# Reading a nanobody interface with Cmr5

The target is Cmr5, a protein associated with the type III-B CRISPR module, from Bacteroidaceae; the sequence shown may be a single domain of it.

Target sequence: MKIKNEYIQKAVEALTQSAIVVNEGYNSVFKGYISGLGASIIQAGLLPSVILYENSPSSRDDKGKVIDAIVYMLVHQFQYTGLKDTSLSNYIISEHLNGNEYKLLLDINEALVAIKLALRMFNSQED

Starting nanobody (VHH): QVQLQESGGGLVQAGGSLRLSCAASGGTSSFRILAWFRQAPGKAREFAAGIAIITETTDYEDSVKGRFTISRDNAKNTMYLQMNSLKPEDTAVYYCAAGRPRPASSLRNPDKWDYWGKGTQVTVSS

A model of the two together, with the target as the first chain:
Amino acid sequence: MKIKNEYIQKAVEALTQSAIVVNEGYNSVFKGYISGLGASIIQAGLLPSVILYENSPSSRDDKGKVIDAIVYMLVHQFQYTGLKDTSLSNYIISEHLNGNEYKLLLDINEALVAIKLALRMFNSQED
Amino acid sequence: QVQLQESGGGLVQAGGSLRLSCAASGGTSSFRILAWFRQAPGKAREFAAGIAIITETTDYEDSVKGRFTISRDNAKNTMYLQMNSLKPEDTAVYYCAAGRPRPASSLRNPDKWDYWGKGTQVTVSS
């Protein structure tokens, strides 16, 4: 998979906007959350994986922040303007009904790779 | 202890402009929606403008649309309200507010606002 430099730069923005990265650092649990989401998409499918993560209770280090970072990438890098008024899970359902889910899946996977790479630019912290 | 602090209010002539700021501190990492509300004398507090942090979706009360612009500085944990073409009817105490809903919902949903500032007075004279 070839990742453009602008995707990594946008992923740095996504990490800070989602508050995964705060003061140049992040809780090390996010490495597992990101890898776990990628694995879950392969094993259980896109929609079930997004539903599980998206509905985590809001907290400093919750899994839902990974979905927030992906949504940031989809809206601001990949131009999915339809996400501005709906959840990612509802958007996946809509794209499936319109026959467009495969492109969305590819773009989500590219976003995850970019986010994973960008996270290496920051300091991991045990919490 | 989340704290929201408004500034930039004051007295201005009709047709003038003001820029309000809302600085956020404390446990701000879970904020997902931000807004300005206002309360005119003798009236209920009402939504004026809001923004969703991740998508940057904005919404405006009809009476301010085209005159007010909400924005946010990613680096400073600060939200702004640029108010142009001010009218006497805009006279109110302006409050910043923050919410944490997941998944994101309509910015106008009154049940989504967890934190409030103390307000800043805006007075527009004829």

All structures here are predicted, and every verdict on binding is computed from them rather than measured. Residues are numbered sequentially along each chain, without an antibody numbering scheme.

The starting binder sits against a patch of helices and adjoining loops. From CDR1, Ser29 and Ser30 hydrogen-bond to the target's Lys65 and Ser59 backbone, respectively, and Arg32 forms a salt bridge with its Asp68. From CDR2, Ile54 lies against the helical surface, Glu56 meets the target's His76, and Thr55 and Thr57 meet its Lys84. Framework residues Arg72 and Asn74 touch the target's Gln17, while Arg102 of CDR3 also pairs with Asp68.

Each mutant is made from the template, meaning the best design so far, and compared with it.

## 1. S106A/D114Q

Ser106 and Asp114, both in CDR3, have no steady contact with the target. S106A/D114Q yields a binder predicted to grip the target more firmly, and it becomes the template. Neither new residue settles against the target, and the binder's Thr57 stops packing against target Lys84, so the contacts do not explain the gain.

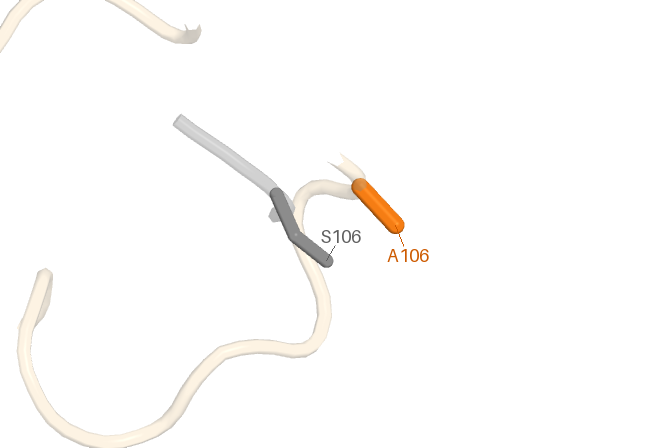
S106A, with the old side chain gray and the new one orange; target residues, blue in these close-ups, are too distant to appear. Dashes in these pictures mark polar contacts in a single prediction; some don't hold up in repeat predictions, and the text doesn't count them.

## 2. S29P/I54R/T55I

Ser29 hydrogen-bonds to target Lys65, and Thr55 rests on target Lys84. Ile54 nestles among the target's Gln17, Ser18, Asp68, Val71 and Tyr72, with its backbone bonded to His76. Predicted affinity falls sharply versus the template. No reliable binding pose emerges. Proline removes a hydroxyl and arginine puts charge into a partly nonpolar site; either could be responsible, as could T55I.

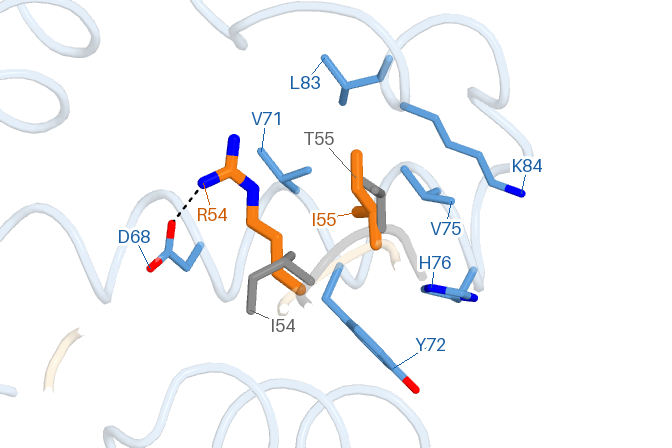
I54R and T55I, with target residues including Asp68, Val71, Tyr72, His76 and Lys84.

## 3. R32S/I53V/R102W

Arg32 forms salt bridges with the target's Asp62 and Asp68, and Ile53 grazes its Gln17. Arg102 pairs with Asp68 and bonds to the backbone of target Glu54 and Gly64. These replacements leave a far weaker predicted binder. It cannot be placed with confidence, plausibly because both positive partners of Asp68 vanish together, although no replacement is isolated.

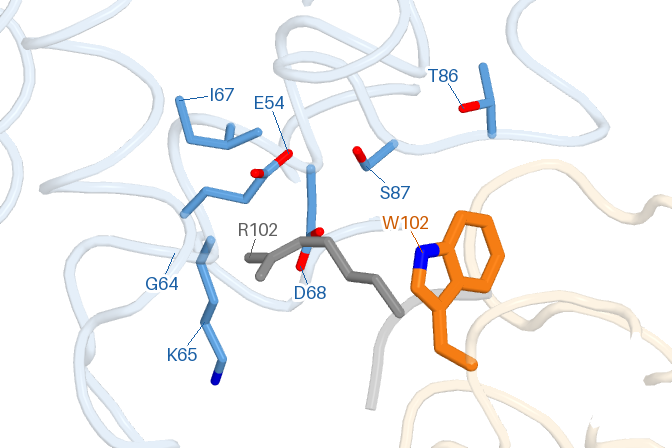
R102W laid onto the template's pose, near target residues including Glu54, Gly64 and Asp68.

## 4. S29E/A104S

Ser29 bonds to target Lys65, while Ala104 in CDR3 has no lasting contact. For S29E/A104S, computed binding moves steeply downward. The model finds no convincing arrangement. Glutamate might seem a natural partner for lysine, but the site may need serine's short reach; A104S could also contribute.

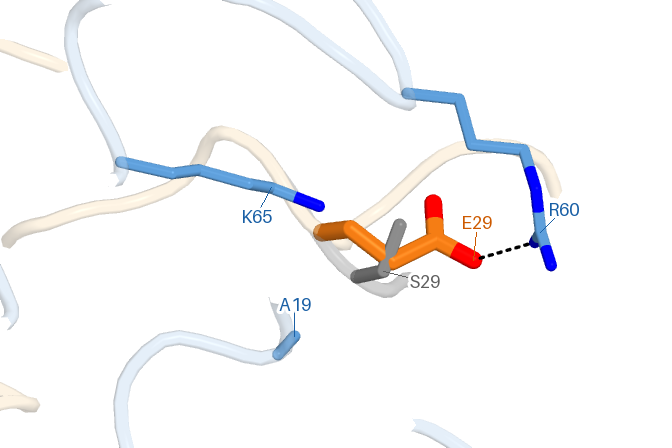
S29E beside the target's Ala19, Arg60 and Lys65.

## 5. S29H/I54W

Ser29 supplies the bond to target Lys65, and Ile54 sits against the helices around target Val71 and Tyr72. S29H/I54W yields a binder expected to grip far less firmly. Its position on the target is uncertain. Both replacements introduce rings, and crowding at either site is a reasonable guess.

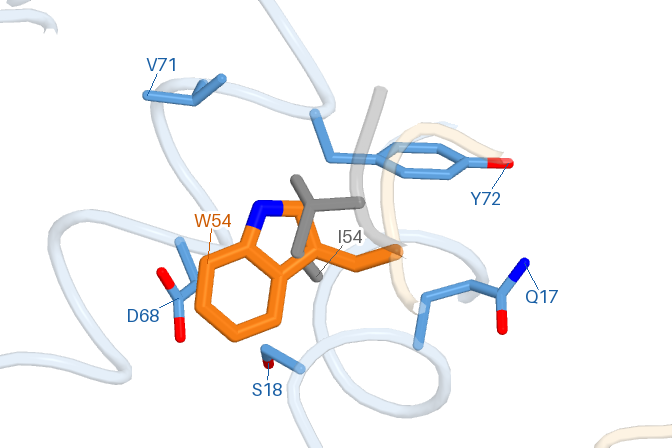
I54W laid onto the template's pose, among target Gln17, Ser18, Asp68, Val71 and Tyr72.

## 6. I54G

This replacement removes the side chain that lies against target Gln17, Ser18, Asp68, Val71 and Tyr72. Modelled affinity is greatly diminished, and no dependable pose remains. With only one change, the loss belongs to position 54. Glycine probably leaves the surface unfilled and loosens CDR2.

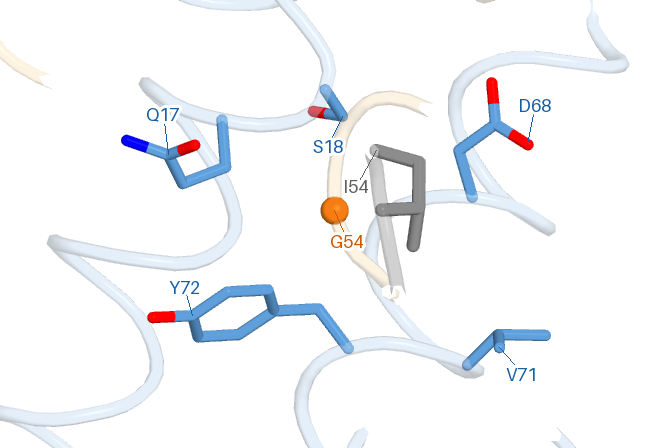
I54G facing the target's Gln17, Ser18, Asp68, Val71 and Tyr72.

## 7. S29V/I53S/S105R

Ser29 bonds to target Lys65, whereas Ile53 and Ser105 only brush the target's Gln17 and Asp85, respectively. The mutant is predicted to be a much weaker binder and lacks a credible pose. Valine, like the other replacements at 29, gives up the small hydroxyl side chain. That is suggestive, but position 29 has never changed alone.

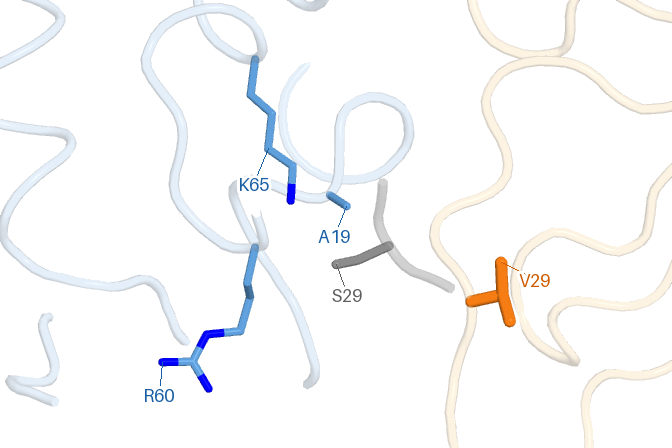
S29V laid onto the template's pose, near target Ala19, Arg60 and Lys65.

## 8. I54L

Leucine, an isomer, replaces the isoleucine that rests against target Val71, Tyr72 and their neighbors. The direction of predicted binding is sharply downward. Even this modest change leaves the pose unresolved. Isoleucine branches at the beta carbon and leucine one carbon farther out, so the site appears to demand shape as well as hydrophobicity.

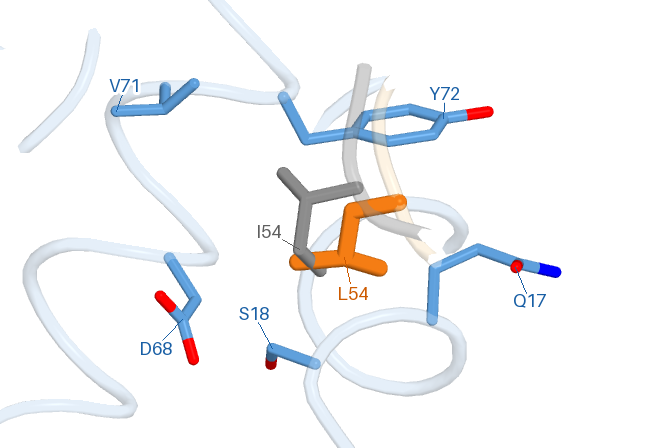
I54L among the target's Gln17, Ser18, Asp68, Val71 and Tyr72.

## 9. I54Y

Tyrosine takes Ile54's place on the same helical patch, beside the target's own Tyr72. I54Y yields a binder modelled to hold on far less firmly. No trustworthy complex forms. Smaller, equal-sized and larger side chains have all fared badly, which suggests a close fit to isoleucine.

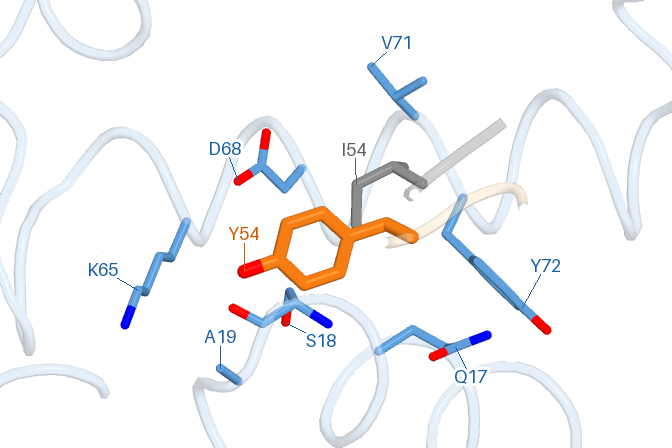
I54Y laid onto the template's pose, near target residues including Gln17, Asp68, Val71 and Tyr72.

## 10. R100F

Arg100 in CDR3 leans on Ser58 in a target loop. With R100F, predicted affinity drops far below the template's. The binder has no well-defined placement. One small contact hardly explains this; perhaps a rigid aromatic ring disturbs the shape of CDR3.

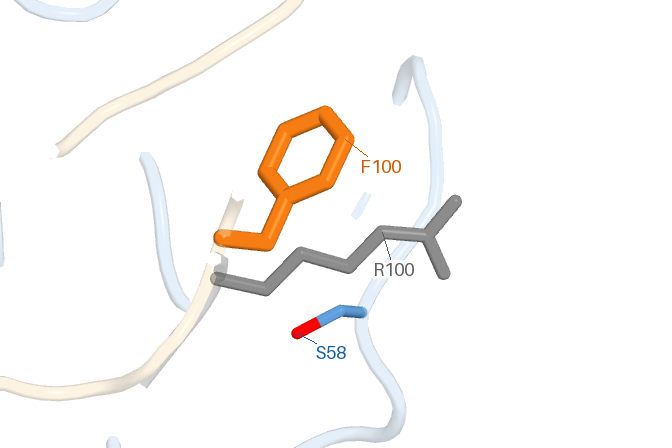
R100F next to the target's Ser58.

## 11. A104G/S105D

Ala104 has no stable target partner, and Ser105 skims target Asp85. The pair leaves a much weaker binder in the prediction. A pose is still obtained, but neither new residue holds a contact. Glycine may slacken the loop, or aspartate may suit this spot poorly.

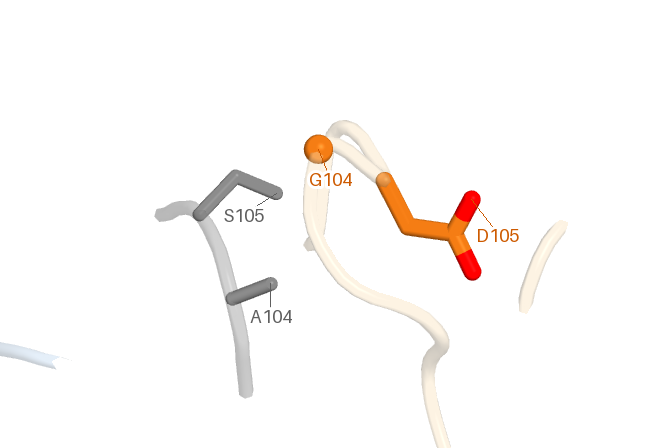
A104G and S105D, with the template laid onto the new pose and no target residue close enough to draw.

## 12. P103N

Pro103 in CDR3 lightly touches the target's Thr86 and Ser87. Computed binding for P103N goes down by a wide margin, with no confident placement. A polar amide may be a poor substitute for proline's nonpolar surface here, though such faint contacts offer little evidence.

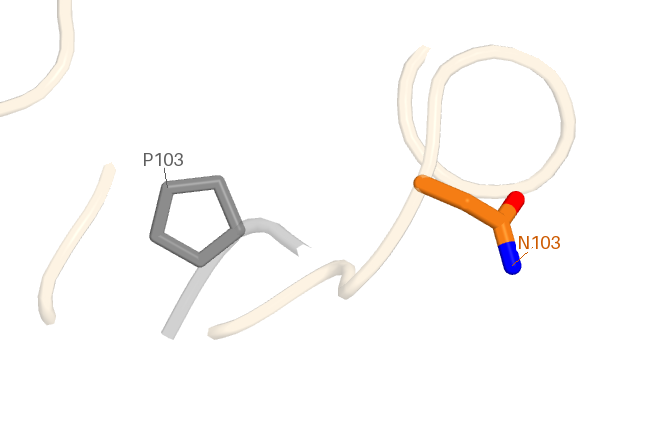
P103N laid onto the template's pose, with no target residue close enough to draw.

## 13. S105D

Ser105, at the fringe of target Asp85, now changes alone. S105D yields a binder predicted to grip much less firmly. No reliable pose is found, and aspartate evidently does harm without A104G. Repulsion from Asp85 may contribute, but arginine also appeared in a losing mutant, so the preference may be for serine itself.

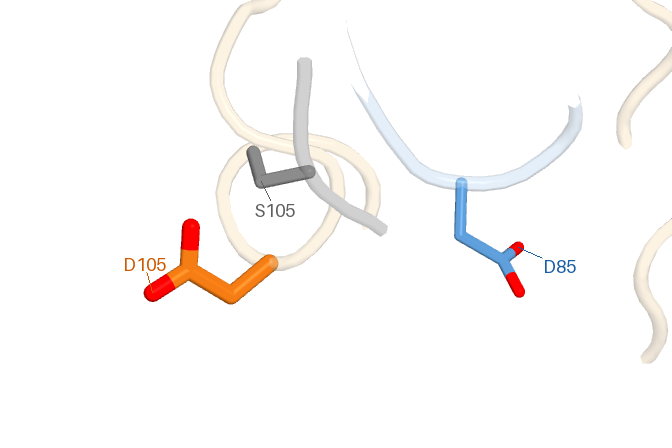
S105D laid onto the template's pose, beside target Asp85.

## 14. R102W/S105G

Arg102 pairs with target Asp68 and bonds to the backbone of target Glu54 and Gly64; Ser105 brushes target Asp85. Expected affinity is much lower than the template's. Trp102 merely lies against Glu54 and Gly105 has no steady contact, although the binder's Thr57 again packs against target Lys84. Losing arginine's polar bonds is a likely cost, but S105G may share the blame.

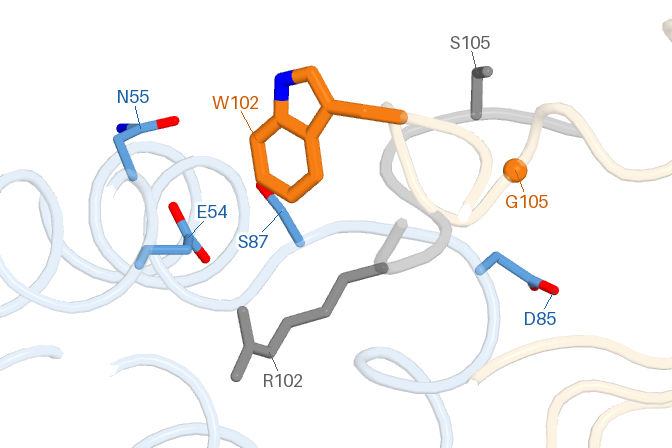
R102W and S105G, with the template laid onto the new pose, near target Glu54, Asn55, Asp85 and Ser87.

## 15. P103L

Leucine replaces the proline that just reaches target Thr86 and Ser87. P103L leaves a stronger predicted binder and is carried forward. Leu103 packs against Thr86, while the binder's Thr57 loses its bond to the target's Lys84 backbone. Taken with P103N, this suggests that nonpolar surface, suited to threonine's methyl group, matters more than proline's rigidity.

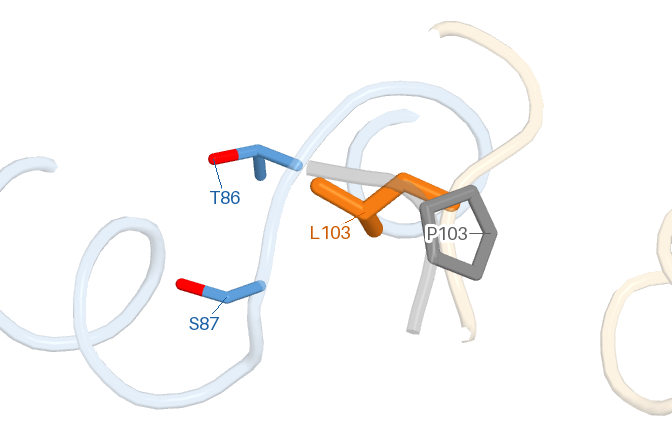
P103L beside the target's Thr86 and Ser87.

## 16. S30R/R32K/P101D

In the template, Ser30 and Pro101 lack steady contacts, while Arg32 bridges to target Asp62 and Asp68. Predicted binding moves upward, and all three replacements join the template.

Arg30 rests on target Ser59, Lys32 keeps the salt bridge to Asp68 but not Asp62, and Asp101 has no steady partner. The binder's Glu56 gains a bond to target Gln17. Its Arg102 gives up the bonds to target Glu54, Gly64 and Asp68, instead lying against Val71 and bonding to the Leu83 backbone. This rearrangement may underlie the gain, but no single replacement can claim it.

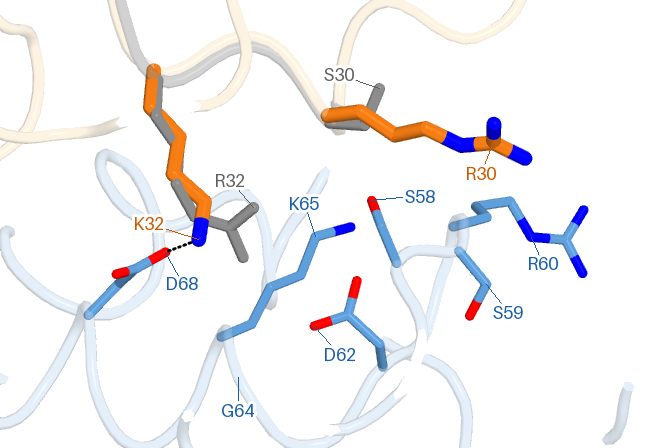
R32K and S30R, with target residues including Ser59, Asp62, Lys65 and Asp68.

## 17. T57E/R102K/A104S

Thr57 now only grazes target Lys84, and Ala104 bonds to that residue backbone to backbone. Arg102 lies on target Val71 and bonds to the backbone of Leu83 and Thr86. T57E/R102K/A104S yields a binder computed to grip far less firmly, with no dependable pose. Lysine keeps the charge but, like tryptophan, lacks arginine's forked hydrogen-bonding tip. That may matter, though A104S also featured in an earlier loss and T57E is untested alone.

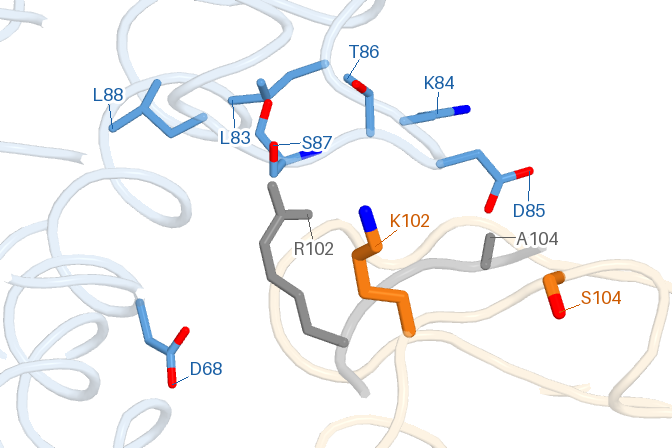
R102K and A104S, near target residues including Asp68, Leu83, Lys84 and Thr86.

## 18. T58I/R100L

Thr58 in CDR2 has no steady contact, and Arg100 just brushes the target's Ser58. Predicted affinity improves over the template, and both replacements are kept. Ile58 stays out of contact and Leu100 still only brushes Ser58. Elsewhere, the binder's Ser29 adds a backbone bond to target Lys65, and its Glu56 bonds to target Tyr72, so the benefit may be indirect. Position 100 can evidently do without charge, which points to phenylalanine's ring as the earlier problem.

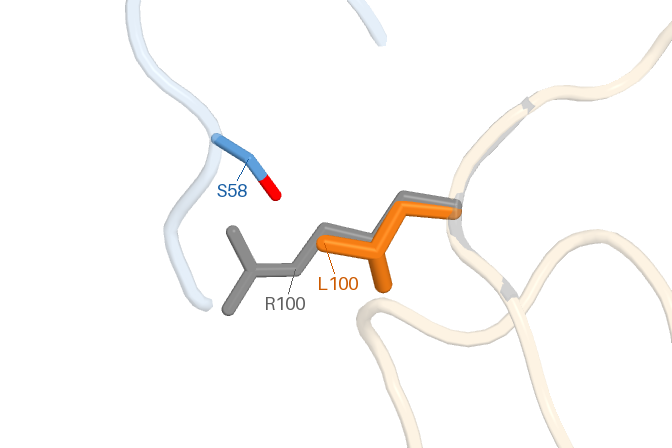
R100L next to the target's Ser58.

## The resulting design

The best design overall carries S30R/R32K/T58I/R100L/P101D/P103L/S106A/D114Q. It has a confidently modelled interface and is predicted to bind far better than the start.

Final nanobody: QVQLQESGGGLVQAGGSLRLSCAASGGTSRFKILAWFRQAPGKAREFAAGIAIITETIDYEDSVKGRFTISRDNAKNTMYLQMNSLKPEDTAVYYCAAGLDRLASALRNPDKWQYWGKGTQVTVSS

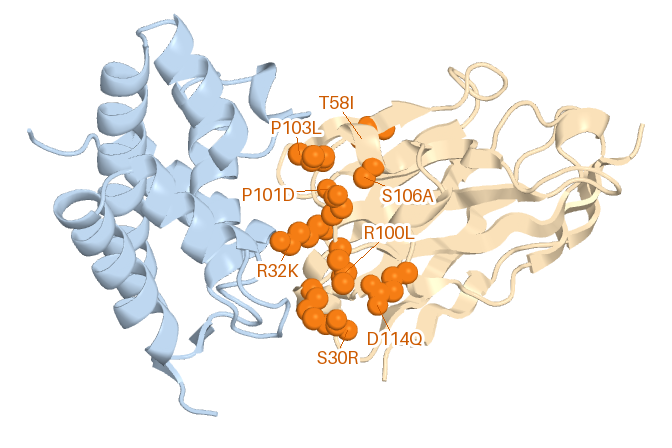
The whole final complex, with the target pale blue, the binder pale orange and side chains that differ from the start as orange spheres.

## What this target wants

The predictions most clearly favor isoleucine at binder position 54, against the target's Ser18, Asp68, Val71 and Tyr72. Beside it, Thr55 rests on target Lys84, and Glu56 accepts hydrogen bonds from target Gln17 and Tyr72. In CDR1, they favor a positive side chain at 32 for target Asp68 and serine at 29 for target Lys65, although both conclusions rest on combined replacements.

In CDR3, they favor arginine at 102 to reach the target backbone and nonpolar leucine at 103 against target Thr86. The small Ala104 and Ser105 offer their backbones to target Lys84 and Asp85.

The predictions argue against reshaping position 54, even to leucine, and against phenylalanine at 100, asparagine at 103 or aspartate at 105. Every mutant that replaces Ser29, Ala104 or Arg102 also fares much worse, so those residues are best kept. The modelled gains come from changes around these positions, with the positive charge at 32 preserved.